An antibody Fv against an anticodon-binding domain

The binder covered an exposed strand of the target, the hydrophobic side chains beside it, the acidic loop that follows it, and parts of the neighbouring helices. The target was an anticodon-binding domain-containing protein from Candidatus Roizmanbacteria, possibly a single domain of it. All structures and effects on binding were computed, not measured.

Target: MGIIVEKLHDEKGIIWPESVAPFQVHLVGLDLKDEEINSKANKVYKVLQENNIEVLFDDRTDATAGNKFSDADLIGIPVRLVVSKRTGEKVEYKKRNEKNSNLYNLDEIISKIKDQKSKPS

Starting Fv: VH: EVQLVESGGGLVQPGGSLRLSCAASGFTFSRTNMHWVRQAPGKGLEWVASIDPRDGSTSYADSVKGRFTISADTSKNTAYLQMNSLRAEDTAVYYCAREALFENRRRLYTGIAYWGQGTLVTVSS VL: DIQMTQSPSSLSASVGDRVTITCRASQSIYKYLAWYQQKPGSAPSLLIYSASFLASGVPSRFSGSRSGTDFTLTISSLQPEDFATYYCQQYFDPTSWTFGQGTKVEIK

The predicted pose of the binder on its target:
Amino acid sequence: MGIIVEKLHDEKGIIWPESVAPFQVHLVGLDLKDEEINSKANKVYKVLQENNIEVLFDDRTDATAGNKFSDADLIGIPVRLVVSKRTGEKVEYKKRNEKNSNLYNLDEIISKIKDQKSKPS
Amino acid sequence: EVQLVESGGGLVQPGGSLRLSCAASGFTFSRTNMHWVRQAPGKGLEWVASIDPRDGSTSYADSVKGRFTISADTSKNTAYLQMNSLRAEDTAVYYCAREALFENRRRLYTGIAYWGQGTLVTVSS
Amino acid sequence: DIQMTQSPSSLSASVGDRVTITCRASQSIYKYLAWYQQKPGSAPSLLIYSASFLASGVPSRFSGSRSGTDFTLTISSLQPEDFATYYCQQYFDPTSWTFGQGTKVEIK
């Protein structure tokens, strides 16, 4: 069953319907002007890629946390991860269909993602 | 399709006030940042003000702080620029501009993809 | 404020020439730089975002590159429709955008 999603159309570069690739994970980096946090977020991204996980990485420093969460809700990727100053050595994990988020080590997150067969949708 | 239409420009005396409007269509207004950028005759582009309609946050160039106020009415898909205490230096074409969200190489990017055609404000005795 | 120093202020070139315009930031802005084209009597239009990515519909003769705080817009083979003024813009600081002074490109 497909999900019908209203999307922004624009003719100059946002082509959500035309440029969408199947992503399993939406990785949100917060506090990325801090070099340590920026490095950690990029390391998380790289490790996820090395594990053949399709990741959309929001590493913008020109968007607020609220902007990034609003955009993540609009895009609708099943799993959202957050790396921030608050998450320390862990990563925040939230499934789209669940109310709560939790902090896990990256290895735990990879296991959780790989244990999922396909997204209900 | 996305369209931005500015209105409200005209001739005004120094110290006067003027309100510009930017009507947007083809977008859900509440999902994208809006900006005003001006260009004095024969000069370059100058950023004036920004608003995020999602949380109401605003930013202003130092040259207009305290005199100009950006606002948005999401029910009308319209942004406004209230300009008070106008000076000759405020004479410019005022463009309304809107951010777009791009995906490239598995990353998200922002850029100003949409511009109106501008409205002229002339501040002269 | 982050200052954007753009050069040259103007140039004249022939159709087919390779044209290079530079923009230097007063501090690191990473890749948060855009290039705009503005034709006489028209609004600006986006050419390049994130220093090097072409906006939709922009011809492949345009390219952008970054070396540290130095940014370059290149037109590999100038066309008559490329007569315009070009602006760089930093958007690293979302509370204080700044544009370069502009480069006017005239076709001989």

Binder residues carry H: or L: for the heavy or light chain, and target residues have no prefix. Numbering is sequential along each chain. Each trial was compared with the reference, the best design up to that point, beginning with the starting Fv.

Trial 1, H:T110S, left predicted binding about the same and was not kept. Serine at this CDR-H3 position hydrogen-bonded to Arg60 as threonine had, suggesting that the methyl group added little.

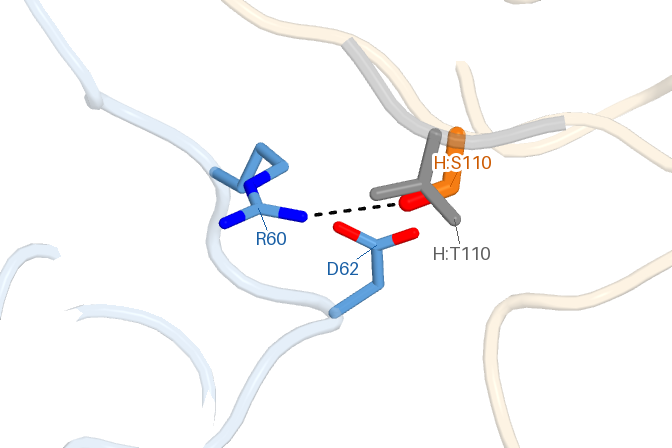
H:T110S near Arg60 and Asp62, with the old side chain gray, the new one orange and target residues blue. Dashes in these pictures mark polar contacts in a single prediction; the discussion ignores those that don't recur across predictions.

Trial 2, H:F102L + H:R105L + H:Y114K, gave a large predicted loss. Among these CDR-H3 residues, only H:Arg105 had even grazed the target, at Tyr45. The variant could not be placed reliably, and the old contacts did not explain why.

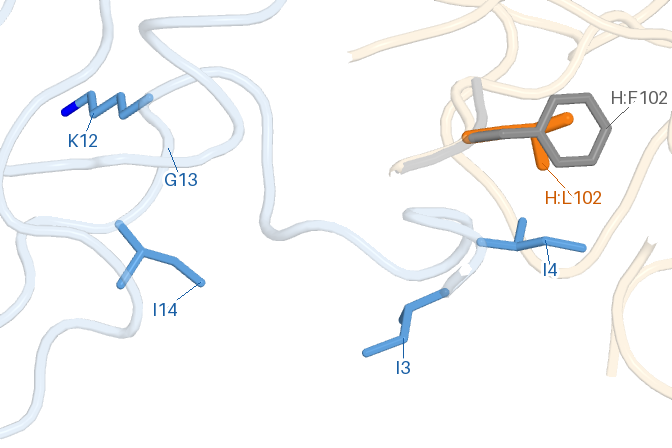
H:F102L with target Ile3, Ile4 and Ile14.

In trial 3, H:T110W was predicted to diminish binding sharply, and no dependable pose emerged. Since serine had been tolerated, the bulky indole probably did not fit beside Arg60, or could not substitute for the hydroxyl that bonded to it.

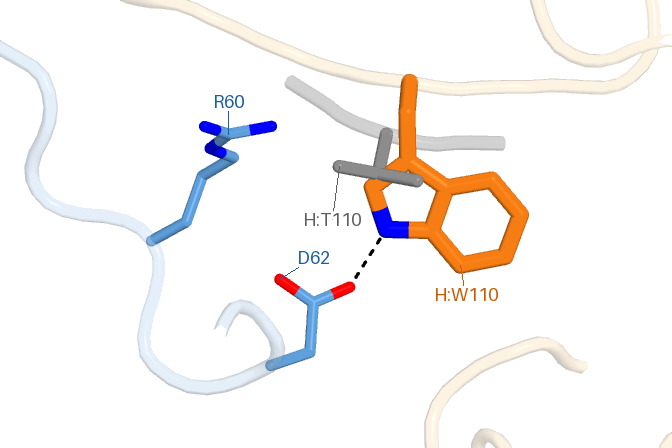
H:T110W beside target Arg60 and Asp62.

Trial 4, H:F27V + H:T28M + H:R107W, produced a large predicted loss. Tryptophan in CDR-H3 still lay against Tyr45 and Phe57 but lacked arginine's salt bridge to Asp59. In CDR-H1, H:Val27 brushed Glu6 and H:Met28 reached His9. The binder shifted, bringing H:Glu99 near the like-charged Asp62. Losing the arginine may have mattered, although L:Lys31 picked up Asp59 and no replacement was tested alone.

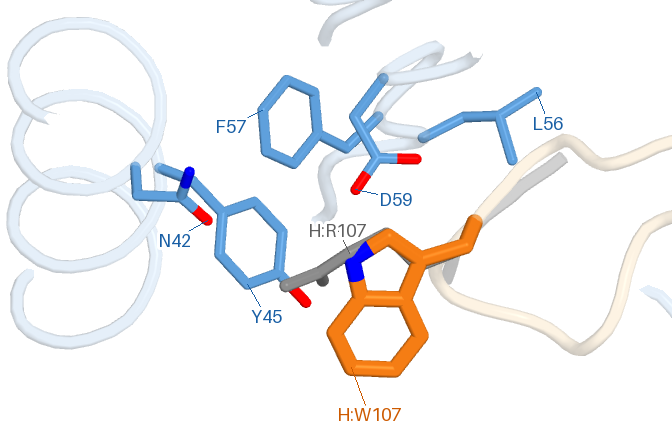
H:R107W among target Tyr45, Phe57 and Asp59.

For trial 5, H:T28L + H:R106W + L:F92V, the predicted loss was large. H:Arg106 had rested on Phe23 and paired with Glu54, L:Phe92 in CDR-L3 had leaned on Lys33, and H:Thr28 had no regular partner. Without a trustworthy new pose, the cause remained unresolved.

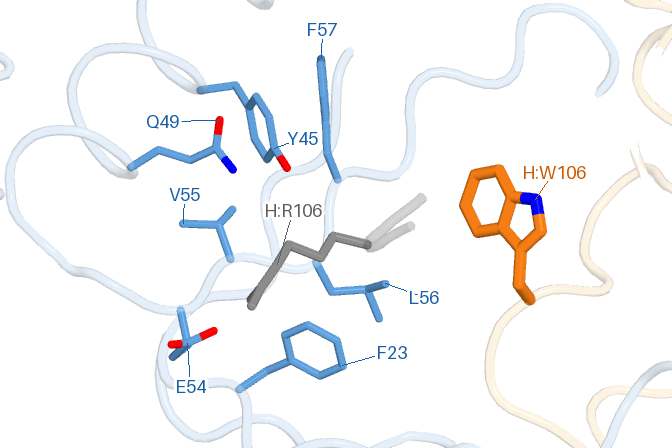
H:R106W laid onto the earlier design's pose, near target Phe23, Glu54 and Phe57.

Trial 6, H:F27I, made little difference to predicted binding. A glancing contact with Asp10 became one with Val5, and the pose moved enough to end L:Tyr32's packing against Thr61. The position appeared peripheral, and the starting Fv remained the reference.

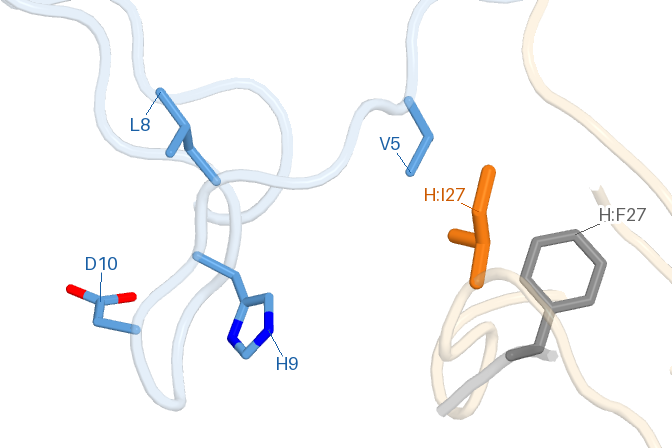
H:F27I near target Val5, His9 and Asp10.

In trial 7, H:D55E was predicted to boost binding. The CDR-H2 aspartate had made no lasting contact, whereas glutamate hydrogen-bonded to Thr64. Its extra methylene probably supplied the reach while preserving the charge. Although H:Leu108 lost its backbone hydrogen bond to Phe57, this design became the reference.

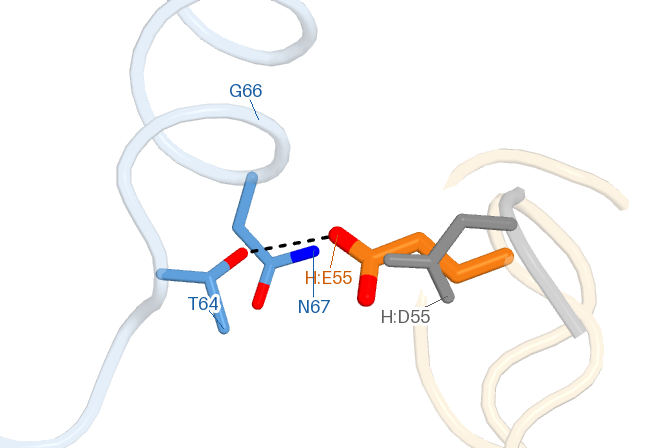
H:D55E with target Thr64, Gly66 and Asn67.

Trial 8, H:L108T, brought a predicted loss. Leucine in CDR-H3 had nestled against Leu56, Asp58 and Ile75. In a shifted pose, threonine hydrogen-bonded to the Phe57 backbone and touched Asp58 and Arg60, but left Leu56 and Ile75. The new polar contacts apparently could not repay the lost hydrophobic packing, which also included contacts with Phe23 elsewhere in the loop.

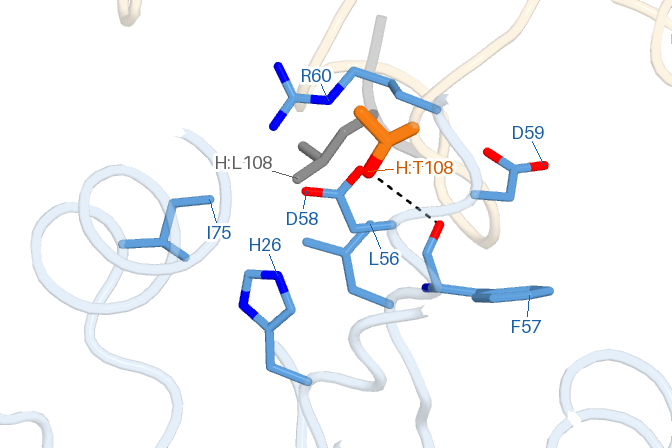
H:L108T among target Leu56, Phe57, Asp58 and Ile75.

Trial 9, H:L101Y, was predicted to diminish binding greatly. In the reference, this CDR-H3 leucine lay against Val5 and Asp71, with its backbone bonded to Val5 and Glu6. Tyrosine reached Ile4, Leu74 and Ile75 and hydrogen-bonded to Asp71. Meanwhile H:Arg54 left Asn67 and Asp71 for Asp73, and H:Glu55 lost Thor64. The larger ring seemed to win its contacts at the expense of CDR-H2.

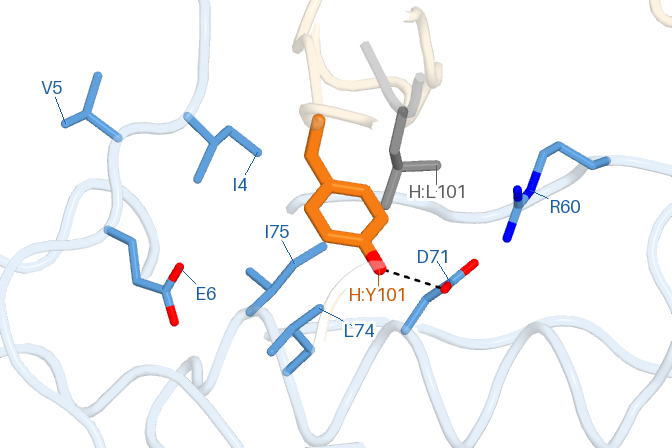
H:L101Y with target Ile4, Asp71, Leu74 and Ile75.

Trial 10, H:F27Q + H:L101I + L:Y91F, ended in a predicted loss. H:Gln27 found no stable partner, H:Ile101 only skimmed His9, Arg60 and Asp71, and L:Phe91 in CDR-L3 only skimmed Thr61 and Asp62. As the pose moved, H:Leu108 left Ile75 and H:Arg98 lost a salt bridge to Glu6. This looser fit could not be traced to one replacement.

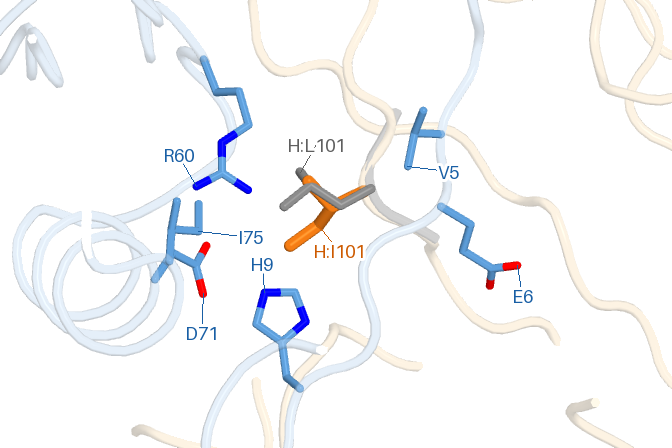
H:L101I near target His9, Arg60 and Asp71.

With trial 11, H:R106G, predicted binding was essentially unchanged, and the reference stood. Glycine gave up the Phe23 packing and Glu54 salt bridge but kept the backbone hydrogen bond to Phe57, while H:Leu108 regained its own. The main chain may have mattered more than the side chain here, or gains elsewhere may have compensated.

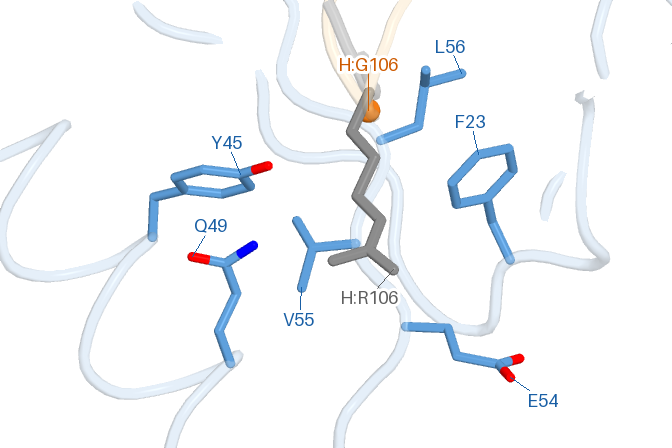
H:R106G beside target Phe23, Glu54 and Leu56.

Trial 12, H:L108N, led to a large predicted loss, with no reliable placement of the binder. Asparagine is close to leucine in size but polar. Like threonine, it probably suited the hydrophobic surface of Leu56 and Ile75 poorly.

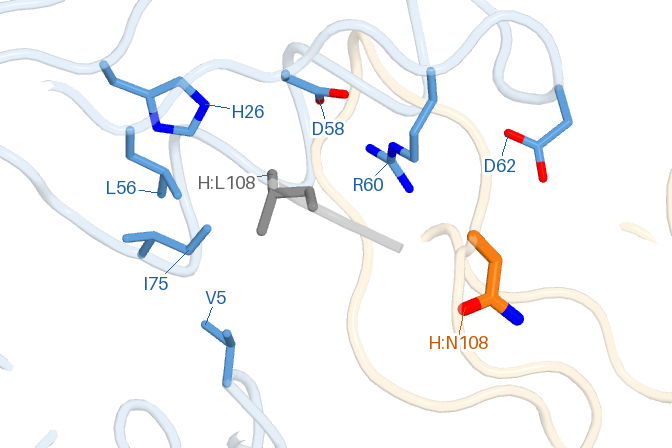
H:L108N laid onto the earlier design's pose, near target Leu56, Asp58 and Ile75.

Trial 13, H:L101I + L:Y30R + L:Y91I, yielded a predicted gain and became the reference. In CDR-L1, where tyrosine had made no consistent contact, L:Arg30 formed a salt bridge with Glu35, bonded to the Leu32 backbone and lay against Asn38. L:Ile91 settled against Asp62. H:Ile101 moved to Ile14 and Arg60, with backbone bonds to Gly13 and Ile15. The long cation reaching an acidic helix residue was a plausible contributor, particularly as H:L101I had also featured in the loss in trial 10, but its effect was not isolated.

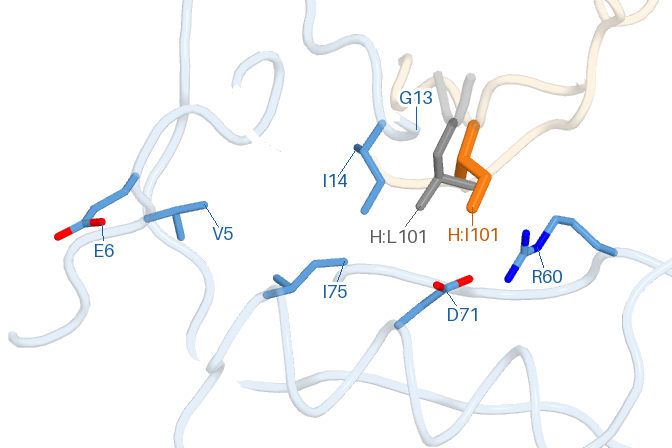
H:L101I with target Gly13, Ile14 and Arg60.

In trial 14, H:E103L + H:Y109H + L:W97Y was predicted to boost binding, and all three were carried forward. H:Glu103 in CDR-H3 had rested on Trp16, whereas leucine also engaged Phe23 and Leu56, and H:Leu108 recovered the Ile75 contact lost in trial 13. H:His109 and L:Tyr97 stayed at the fringes of Arg60 and Asp62, respectively. A nonpolar residue on this hydrophobic patch offered a likely explanation, though the other replacements may have contributed.

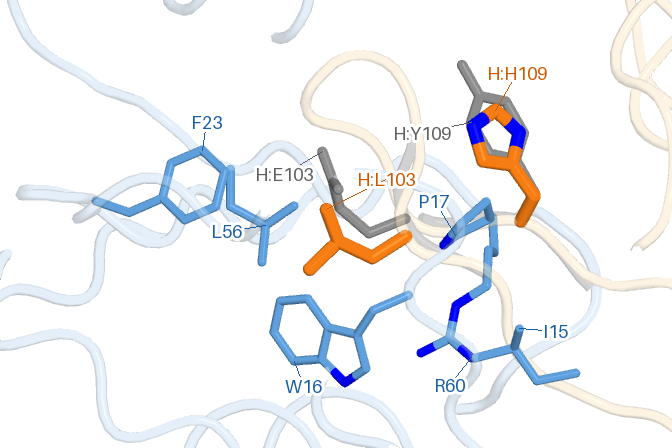
H:E103L + H:Y109H with target Trp16, Phe23, Leu56 and Arg60.

Trial 15, H:I101L + H:L103D + L:D93N, showed a large predicted loss and no credible pose. By now H:Ile101 was only brushing Arg60 and Asp71. Aspartate put a charge where H:Leu103 had met the hydrophobic patch, and L:Asn93 in CDR-L3 removed the charge that had paired with Lys33. Either change could have been costly.

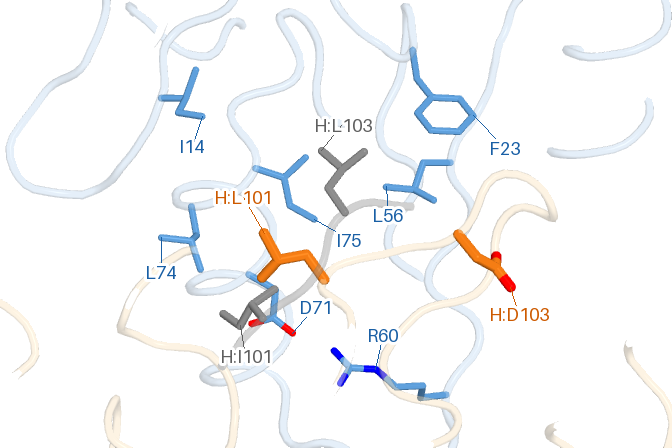
H:I101L + H:L103D near target Phe23, Leu56, Arg60 and Asp71.

Trial 16, H:D52L + L:Y49M + L:P94Y, was predicted to diminish binding substantially. H:Leu52 in CDR-H2 touched Thr64 and Asn67 but could not reproduce aspartate's hydrogen bond to Asn67. Framework residue L:Met49 stayed out of the interface, and L:Tyr94 lay on Asp62 as proline had. H:Leu108 and H:Thr110 lost their packing against Ile75 and Asp62, respectively, so the damage may have been partly indirect.

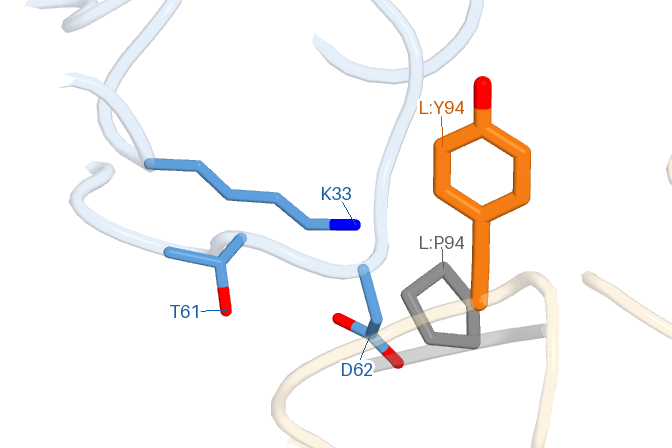
L:P94Y beside target Lys33, Thr61 and Asp62.

Trial 17, H:F102N + H:L103V + L:D93W, gave a large predicted loss and left the pose uncertain. Valine may have been too short to span Trp16, Phe23 and Leu56, and tryptophan could not form the Lys33 salt bridge. H:Phe102 had no persistent target contact, but its replacement here and in trial 2 hinted at a role in loop shape.

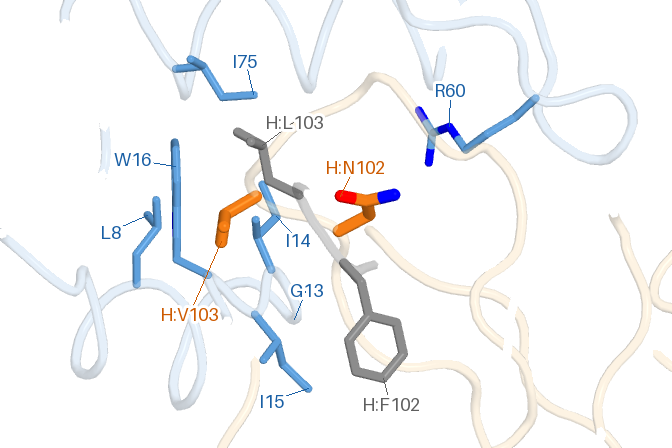
H:F102N + H:L103V laid onto the earlier design's pose, near target Ile14, Trp16 and Ile75.

The best design was that of trial 14, carrying H:D55E + H:L101I + H:E103L + H:Y109H + L:Y30R + L:Y91I + L:W97Y. It showed a large predicted gain over the start, with a confidently modelled interface.

Final Fv: VH: EVQLVESGGGLVQPGGSLRLSCAASGFTFSRTNMHWVRQAPGKGLEWVASIDPREGSTSYADSVKGRFTISADTSKNTAYLQMNSLRAEDTAVYYCAREAIFLNRRRLHTGIAYWGQGTLVTVSS VL: DIQMTQSPSSLSASVGDRVTITCRASQSIRKYLAWYQQKPGSAPSLLIYSASFLASGVPSRFSGSRSGTDFTLTISSLQPEDFATYYCQQIFDPTSYTFGQGTKVEIK

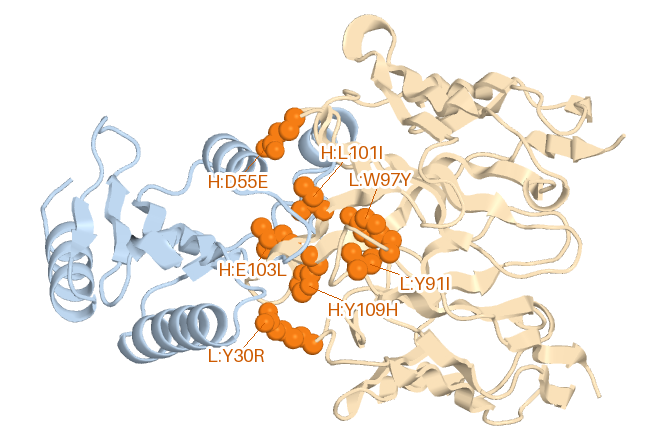
The final complex, with the target pale blue, the binder pale orange and side chains that differ from the start as orange spheres.

The predictions favored a CDR-H3 that bonded through its backbone to Phe57 and covered the adjacent hydrophobic surface with leucines: H:Leu108 on Leu56 and Ile75, and H:Leu103 on Trp16, Phe23 and Leu56. Around this core, the preferred designs matched charges, pairing H:Arg107 with Asp59, L:Arg30 with Glu35 and L:Asp93 with Lys33. They also had hydrogen-bonding side chains of suitable length: H:Glu55 for Thr64, H:Asp52 for Asn67, and a small hydroxyl residue at H:110 beside the acidic loop. Single replacements supported the preferences at H:55, H:108 and H:110, while the others rested on combined trials.

The predictions disfavored polar residues at H:108 and bulky aromatics at H:101 or H:110. Less certainly, they argued against acidic or shorter residues at H:103 and against replacing H:Phe102.